# Designing a minibinder against a DUF6948 domain-containing protein

Target sequence: MSKITIDGVVYVPENEKPKNENGEIYSVVRTRSAGVFAGYVKERNGQEVILTEATRLWSWSGAFTLSQISIDGVQDPDNCKFALTVEEILLLEAIEIIPCTEKARKSITDVKKHEYKS

Starting binder: HDLEPTEAEIERMMRQNEPPKVVSDYLRRAVEQRLRELPNADEEDRARLAKILKQFEEYLQQAAGRPYSAEDIEVAREAVENLQGQLDFIAHQ

Here is the predicted structure of the unmutated complex.
């Protein structure tokens, strides 16, 4: 988040979203049938979405809705089951892309990752 | 296996405008039945699932007196996916 101070008053850009060095916005992405993911949106083409530094959110605790996750992150990180982070994934049928706050991004990325196996 | 906590069944009930309490009671009973089949579930697991079920009930109750919106149905499907993930983890630990 950038700040601007004018005459002792702090201003922040209204629409600034957390971005990586490539200008990509961290988002929660729900797919029709492949589950829920979080990662930086590299490219969108219709329903196809390329995410970088992506993790699948197998289950979550300390938040109920995906909107709550995207705003406040997860309040019970030790009981979340997020997959090992992959450098890049193409999601074939994204139905929601929800930009995250910096608070949410940090929360999601700080959750310990798991290799989830049946 | 009379009851299963599936997204499809919850969506079907909501599209038929089943009352919030009927939908949430169905999901709760389905989860409780699945839990009885999982001997490794501990009290902490049960508490987490119960909290999600309560949040689900409270969320659906907001639709009392109106038809479920598309958003209501998608939130419900998200919650069921989360519950299934929690149950699957318990089953495989």
């Amino acid at each position: 988040m950038s700040k601007i101070t004018i005459d002792g008053v702090v201003y922040v850009p209204e629409n600034e979203k957390p971005k990586n060095e490539n200008g990509e916005i961290y988002s929660v992405v729900r797919t029709r049938s492949a589950g829920v993911f979080a990662g930086y949106v590299k490219e969108r083409n219709g329903q196809e979405v390329i995410l970088t530094e992506a993790t699948r959110l197998w289950s979550w605790s300390g938040a109920f809705t995906l909107s709550q996750i995207s705003i406040d992150g997860v309040q019970d990180p030790d009981n979340c089951k997020f997959a090992l982070t992959v450098e890049e994934i193409l999601l074939l049928e994204a139905i929601e892309i929800i930009p995250c706050t910096e608070k949410a991004r940090k929360s999601i990325t700080d959750v310990k990752k798991h290799e989830y196996k049946s | 296996h009379d009851l299963e906590p599936t997204e499809a069944e919850i969506e079907r009930m909501m599209r038929q405008n089943e009352p919030p309490k009927v939908v949430s009671d169905y999901l709760r009973r389905a989860v409780e039945q699945r839990l009885r089949e999982l001997p490794n579930a501990d009290e902490e697991d049960r508490a987490r699932l119960a909290k999600i079920l309560k949040q689900f009930e409270e969320y659906l109750q907001q639709a009392a007196g109106r038809p479920y919106s598309a958003e209501d149905i998608e939130v419900a499907r998200e919650a069921v996916e989360n519950l299934q993930g929690q149950l699957d983890f318990i089953a495989h630990q």

All structures and binding effects here are computed, not measured, and may be mistaken.

## 1. Position 79

Does A to E at position 79 retain, exceed or fall short of the starting binder's predicted binding?

Result: It falls far short. Both residues touch target F64 from the binder's fourth helix, but a charge probably suits that aromatic surface poorly.

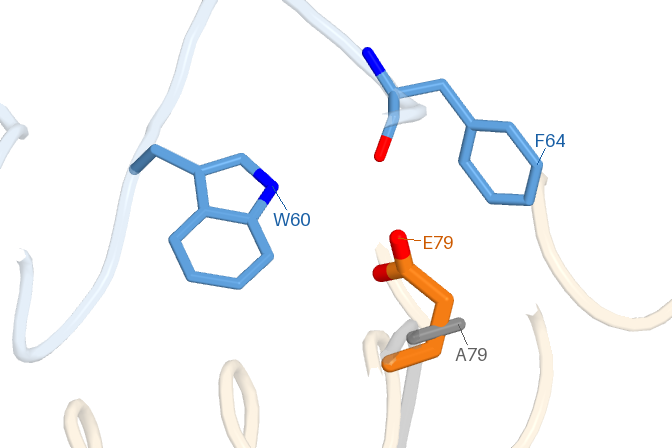
A to E at position 79 near target W60 and F64, with the old side chain gray, the new one orange and target residues blue. Throughout, dashed lines are the polar contacts of just the one model drawn; the text counts only contacts that most of the models share.

## 2. Position 78

How does E to R at position 78 stack up against the parent sequence, still the starting binder?

Result: Far behind in predicted binding. E78 touches target R30 and hydrogen-bonds to the target's L66 backbone. Arginine leaves the binder's placement uncertain, perhaps through added length and repulsion from R30.

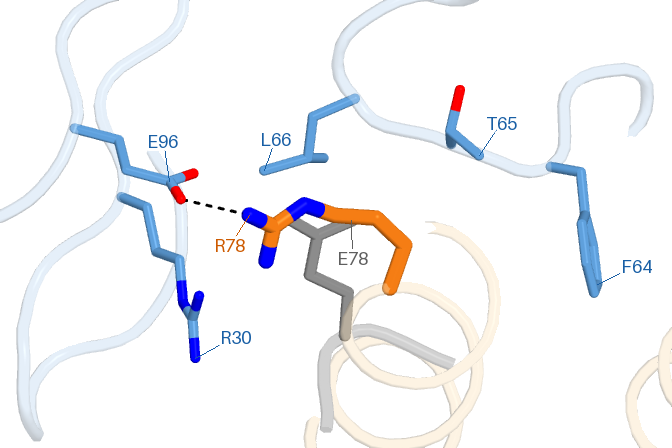
E to R at position 78, with target R30, L66 and E96.

## 3. Position 78

How does E to W at position 78 affect predicted binding?

Result: It probably underperforms the parent sequence by far. The binder shifts, trading target R30 and L66 for W60, F64 and the A63 backbone. The ring may be too bulky for the original site.

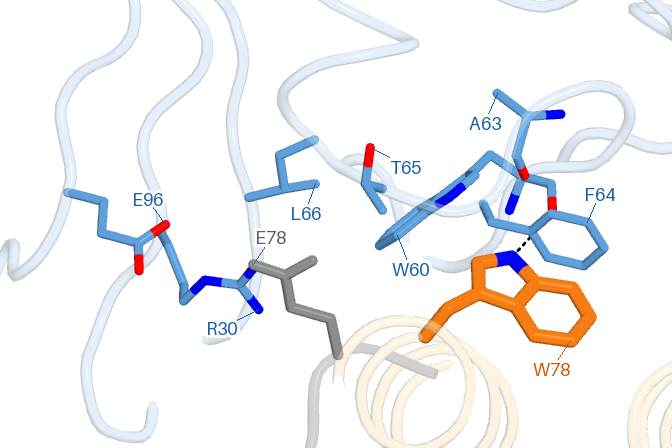
E to W at position 78, with target W60, A63 and F64.

## 4. Position 78

Is E to K at position 78 predicted to bind at least as well as the parent sequence?

Result: No, it falls far short. No reliable arrangement emerges, again suggesting that a long, positive side chain is unwelcome beside target R30.

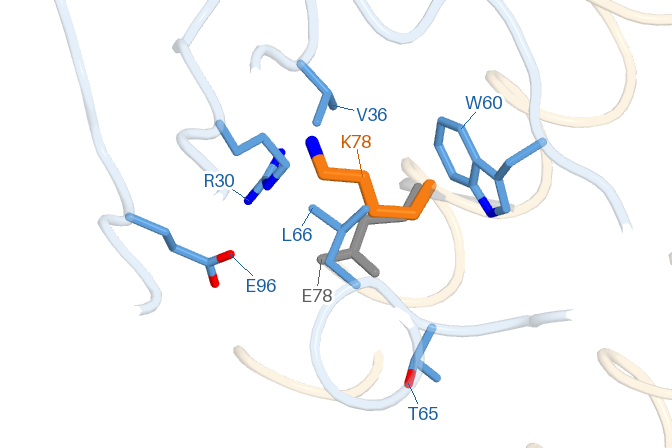
E to K at position 78, overlaid on the parent's pose near target R30 and L66.

## 5. Position 82

Does N to M at position 82 retain, exceed or fall short of the parent's predicted binding?

Result: It falls far short. N82 lies against target W60 and hydrogen-bonds to its backbone. Methionine cannot replace that bond, which may explain why the modelled complex becomes uncertain.

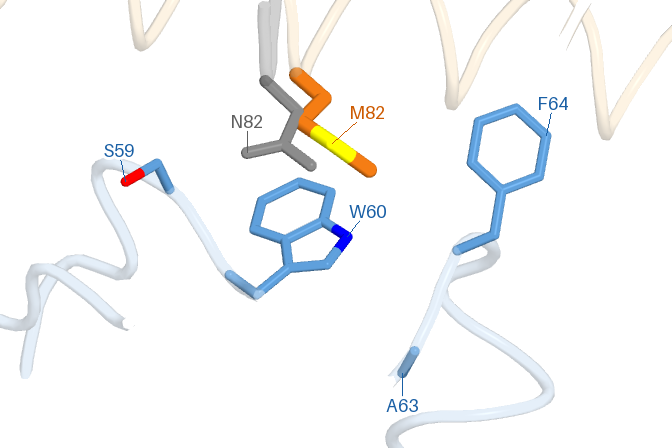
N to M at position 82, with target S59 and W60.

## 6. Position 56

How does F to R at position 56 stack up in predicted binding?

Result: Behind the parent sequence. F56, in the third helix, only grazes target F64, whereas arginine rests against it and hydrogen-bonds to its backbone. However, binder A79 loses F64, and binder R48 loses its bond to target N79, possibly outweighing the gain.

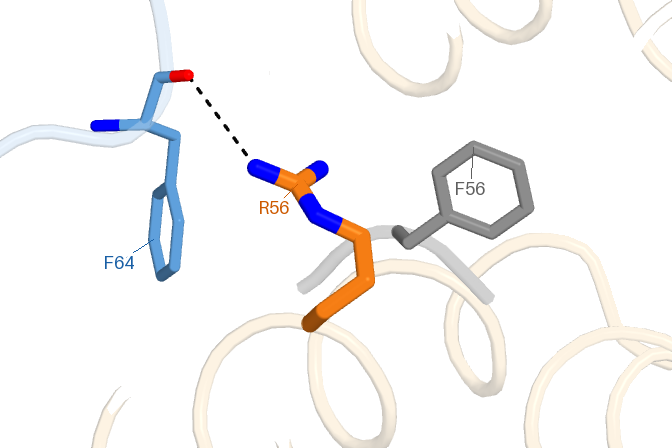
F to R at position 56, with target F64.

## 7. Position 44

How does E to D at position 44 affect predicted binding?

Result: It probably matches the parent sequence, which stays. Neither acid makes lasting target contact from this third-helix position.

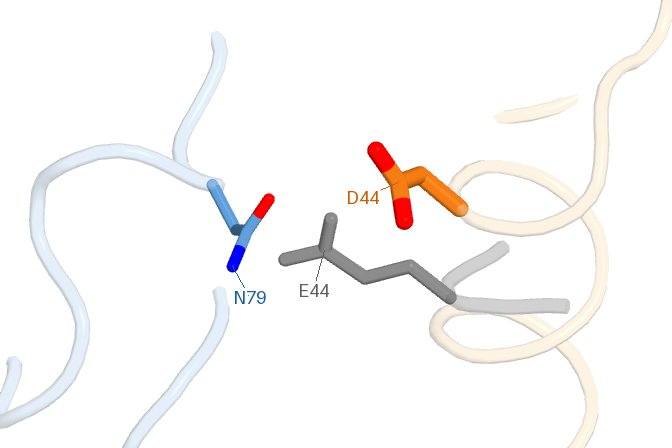
E to D at position 44, with target N79.

## 8. Position 82

Is N to W at position 82 predicted to bind at least as well as the parent sequence?

Result: No, it falls far short. The binder has no dependable placement. A large ring probably cannot reproduce asparagine's compact, polar fit against target W60.

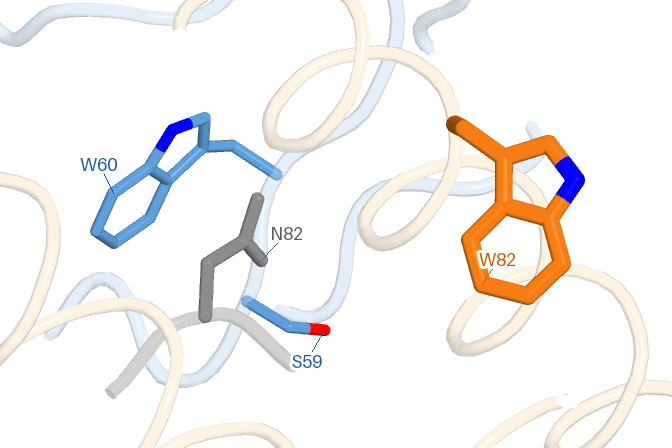
N to W at position 82, overlaid on the parent's pose near target S59 and W60.

## 9. Positions 44 and 89

Do E to Q at position 44 and F to L at position 89 retain, exceed or fall short of the parent's predicted binding?

Result: They roughly retain it, and neither is kept. Position 44 still lacks steady contact. Leucine preserves F89's contact with target K81 but loses Y116, while binder I52 reaches target F64, perhaps compensating.

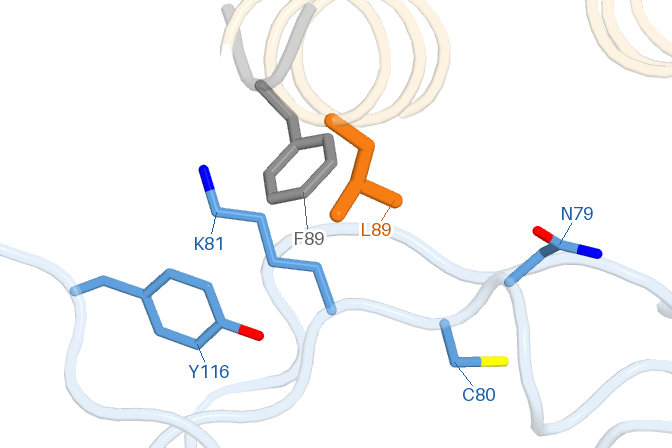
F to L at position 89, with target K81 and Y116.

## 10. Positions 7 and 79

How do E to R at position 7 and A to Q at position 79 stack up in predicted binding?

Result: Ahead, so both enter the parent sequence. Position 7, in the first helix, makes no steady target contact either way. Q79 keeps alanine's contact with target F64 and adds a hydrogen bond to its backbone, which glutamate's charged group cannot donate. That is a plausible explanation, though neither change is tested alone.

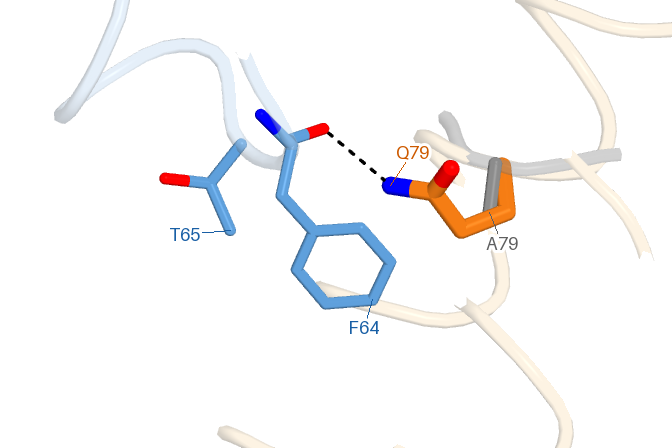
A to Q at position 79, with target F64 and T65.

## 11. Position 86

How does Q to Y at position 86 affect predicted binding?

Result: It probably outperforms the parent sequence and is carried forward. Q86 only brushes target W58, S59 and K81. Tyrosine settles against S59 and K81, its broad ring apparently filling spare room, and binder D88 gains a salt bridge to target R56.

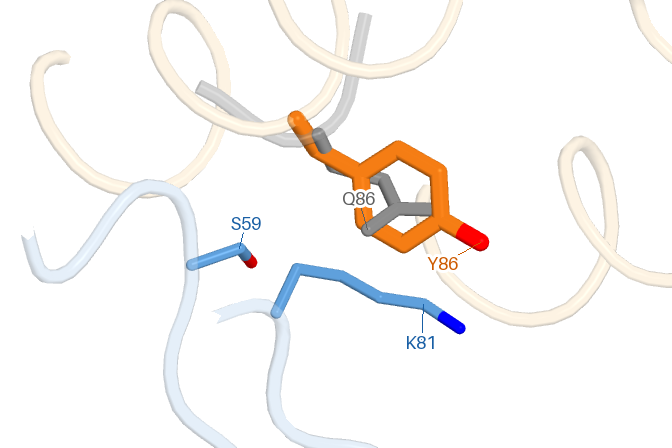
Q to Y at position 86, with target S59 and K81.

## 12. Position 79

Is Q to W at position 79 predicted to bind at least as well as the parent sequence?

Result: No, it falls far short. Tryptophan touches target F64 but loses the backbone hydrogen bond, and binder E74's salt bridge to target R30 disappears. The extra bulk may disturb neighbouring contacts.

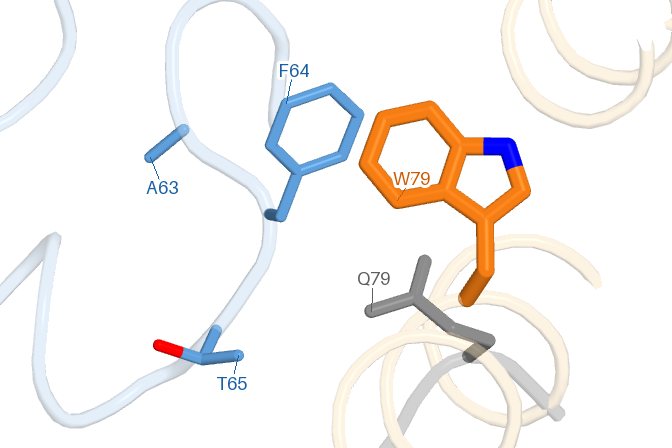
Q to W at position 79, with target A63, F64 and T65.

## 13. Positions 75 and 82

Do V to R at position 75 and N to D at position 82 retain, exceed or fall short of the parent's predicted binding?

Result: They fall far short. Position 75 exchanges target F64 for T65, while D82 keeps asparagine's hydrogen bonds to target S59 and W60. Either the lost hydrophobic contact or the new charges could be responsible.

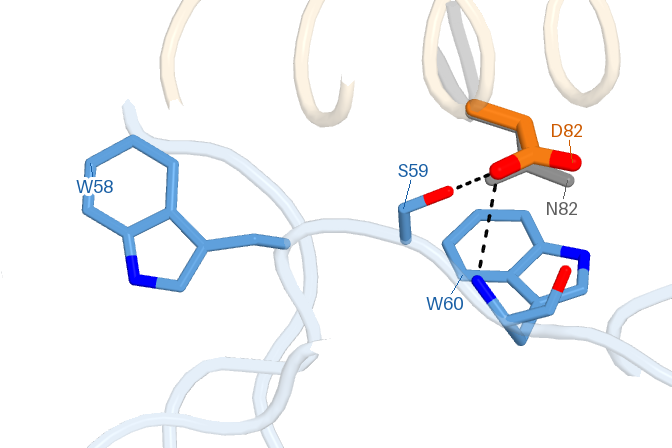
N to D at position 82, with target W58, S59 and W60.

## 14. Positions 52 and 77

How do I to F at position 52 and R to A at position 77 stack up in predicted binding?

Result: Behind the parent sequence. Before and after, position 52 only skims target S59, and position 77 target R30. These faint contacts explain little, though binder R48 loses its bond to target S61 and binder E81 loses target W60.

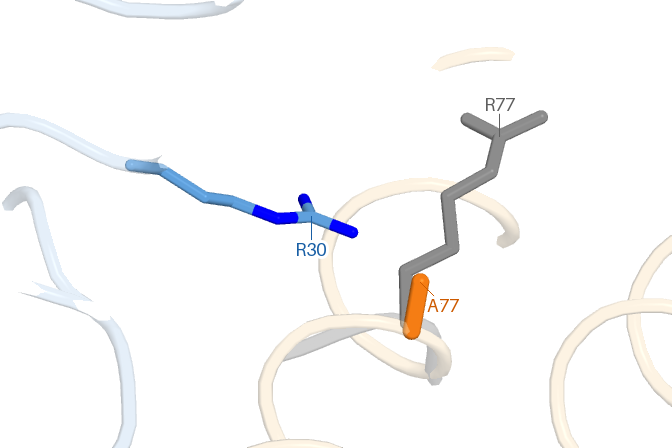
R to A at position 77, with target R30.

## 15. Position 78

How does E to D at position 78 affect predicted binding?

Result: It probably outperforms the parent sequence and replaces it. Aspartate keeps the hydrogen bond to the target's L66 backbone, forms a salt bridge with target R30 and touches T65. The shorter acid also avoids glutamate's close approach to target E96, probably easing repulsion.

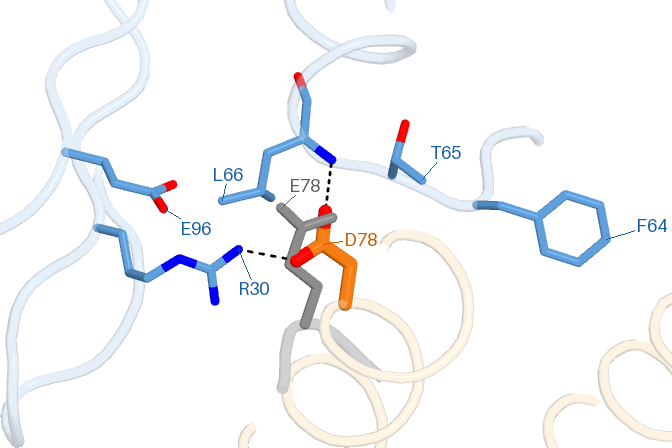
E to D at position 78, with target R30, T65, L66 and E96.

## 16. Position 81

Is E to T at position 81 predicted to bind at least as well as the parent sequence?

Result: Yes, it roughly matches it, but is not kept. Threonine loses target V36, still touches W60, and replaces the salt bridge to target R30 with a hydrogen bond. A neutral polar group seems sufficient.

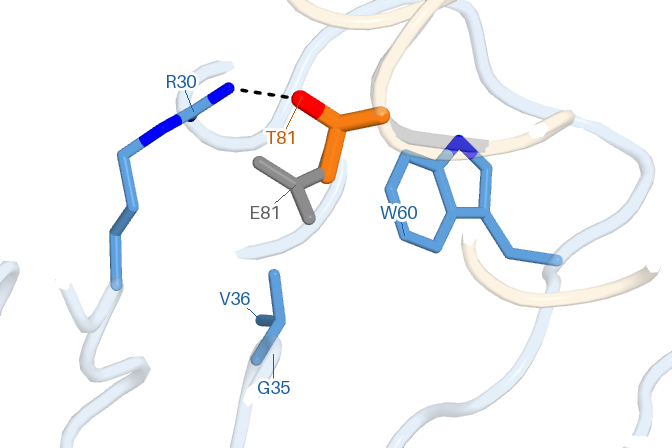
E to T at position 81, with target R30, V36 and W60.

## 17. Position 48

Does R to Q at position 48 retain, exceed or fall short of the parent's predicted binding?

Result: It roughly retains it, and the parent sequence stays. Glutamine gives up hydrogen bonds to target W60 and S61 and touches target N79 instead. Binder K51 gains a salt bridge to target D76, perhaps offsetting the loss.

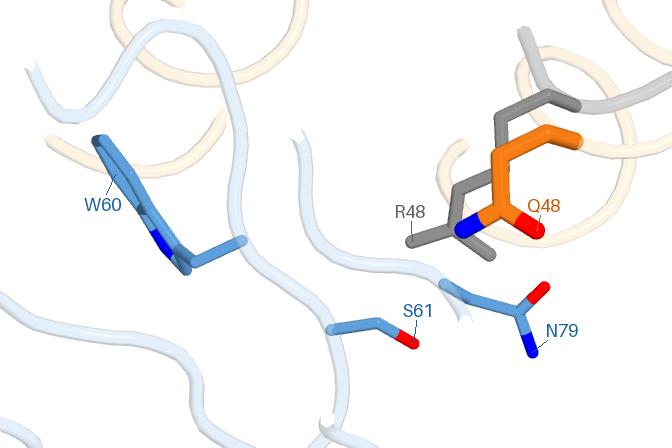
R to Q at position 48, with target W60, S61 and N79.

## What this target wants

The best design is design 15, combining E to R at position 7, D in place of E at 78, A to Q at 79 and Q to Y at 86. It is predicted to bind far better than the starting binder, with a confidently modelled interface.

Final sequence: HDLEPTRAEIERMMRQNEPPKVVSDYLRRAVEQRLRELPNADEEDRARLAKILKQFEEYLQQAAGRPYSAEDIEVARDQVENLQGYLDFIAHQ

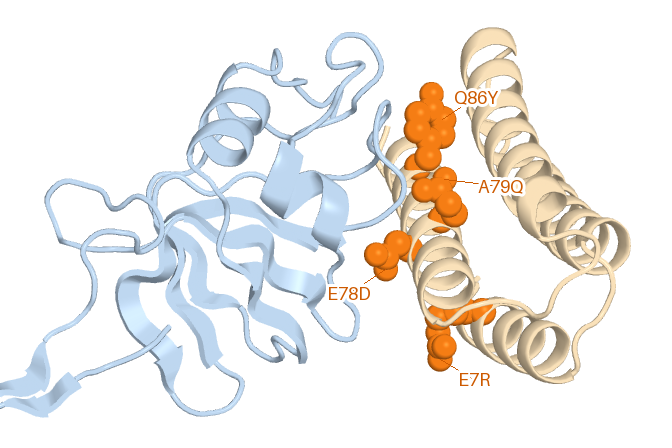
The final complex, with the target pale blue, the binder pale orange and changed side chains as orange spheres.

The binder's fourth helix carries most of the interface. The predictions favor a short acid at position 78 beside target R30, asparagine at 82 against target S59 and W60, and tyrosine at 86 against target S59 and K81. Target F64 is covered by binder Y59, V75 and Q79, and position 79 appears to need a neutral side chain of modest size. Farther along, binder D88 pairs with target R56, while binder F89 and H92 meet target W58 and Y116.

Positions 44, 48, 81 and 89 tolerate the changes tried. The predictions argue against positive or bulky residues at 78, large hydrophobic residues at 82, glutamate or tryptophan at 79, and arginine at 56.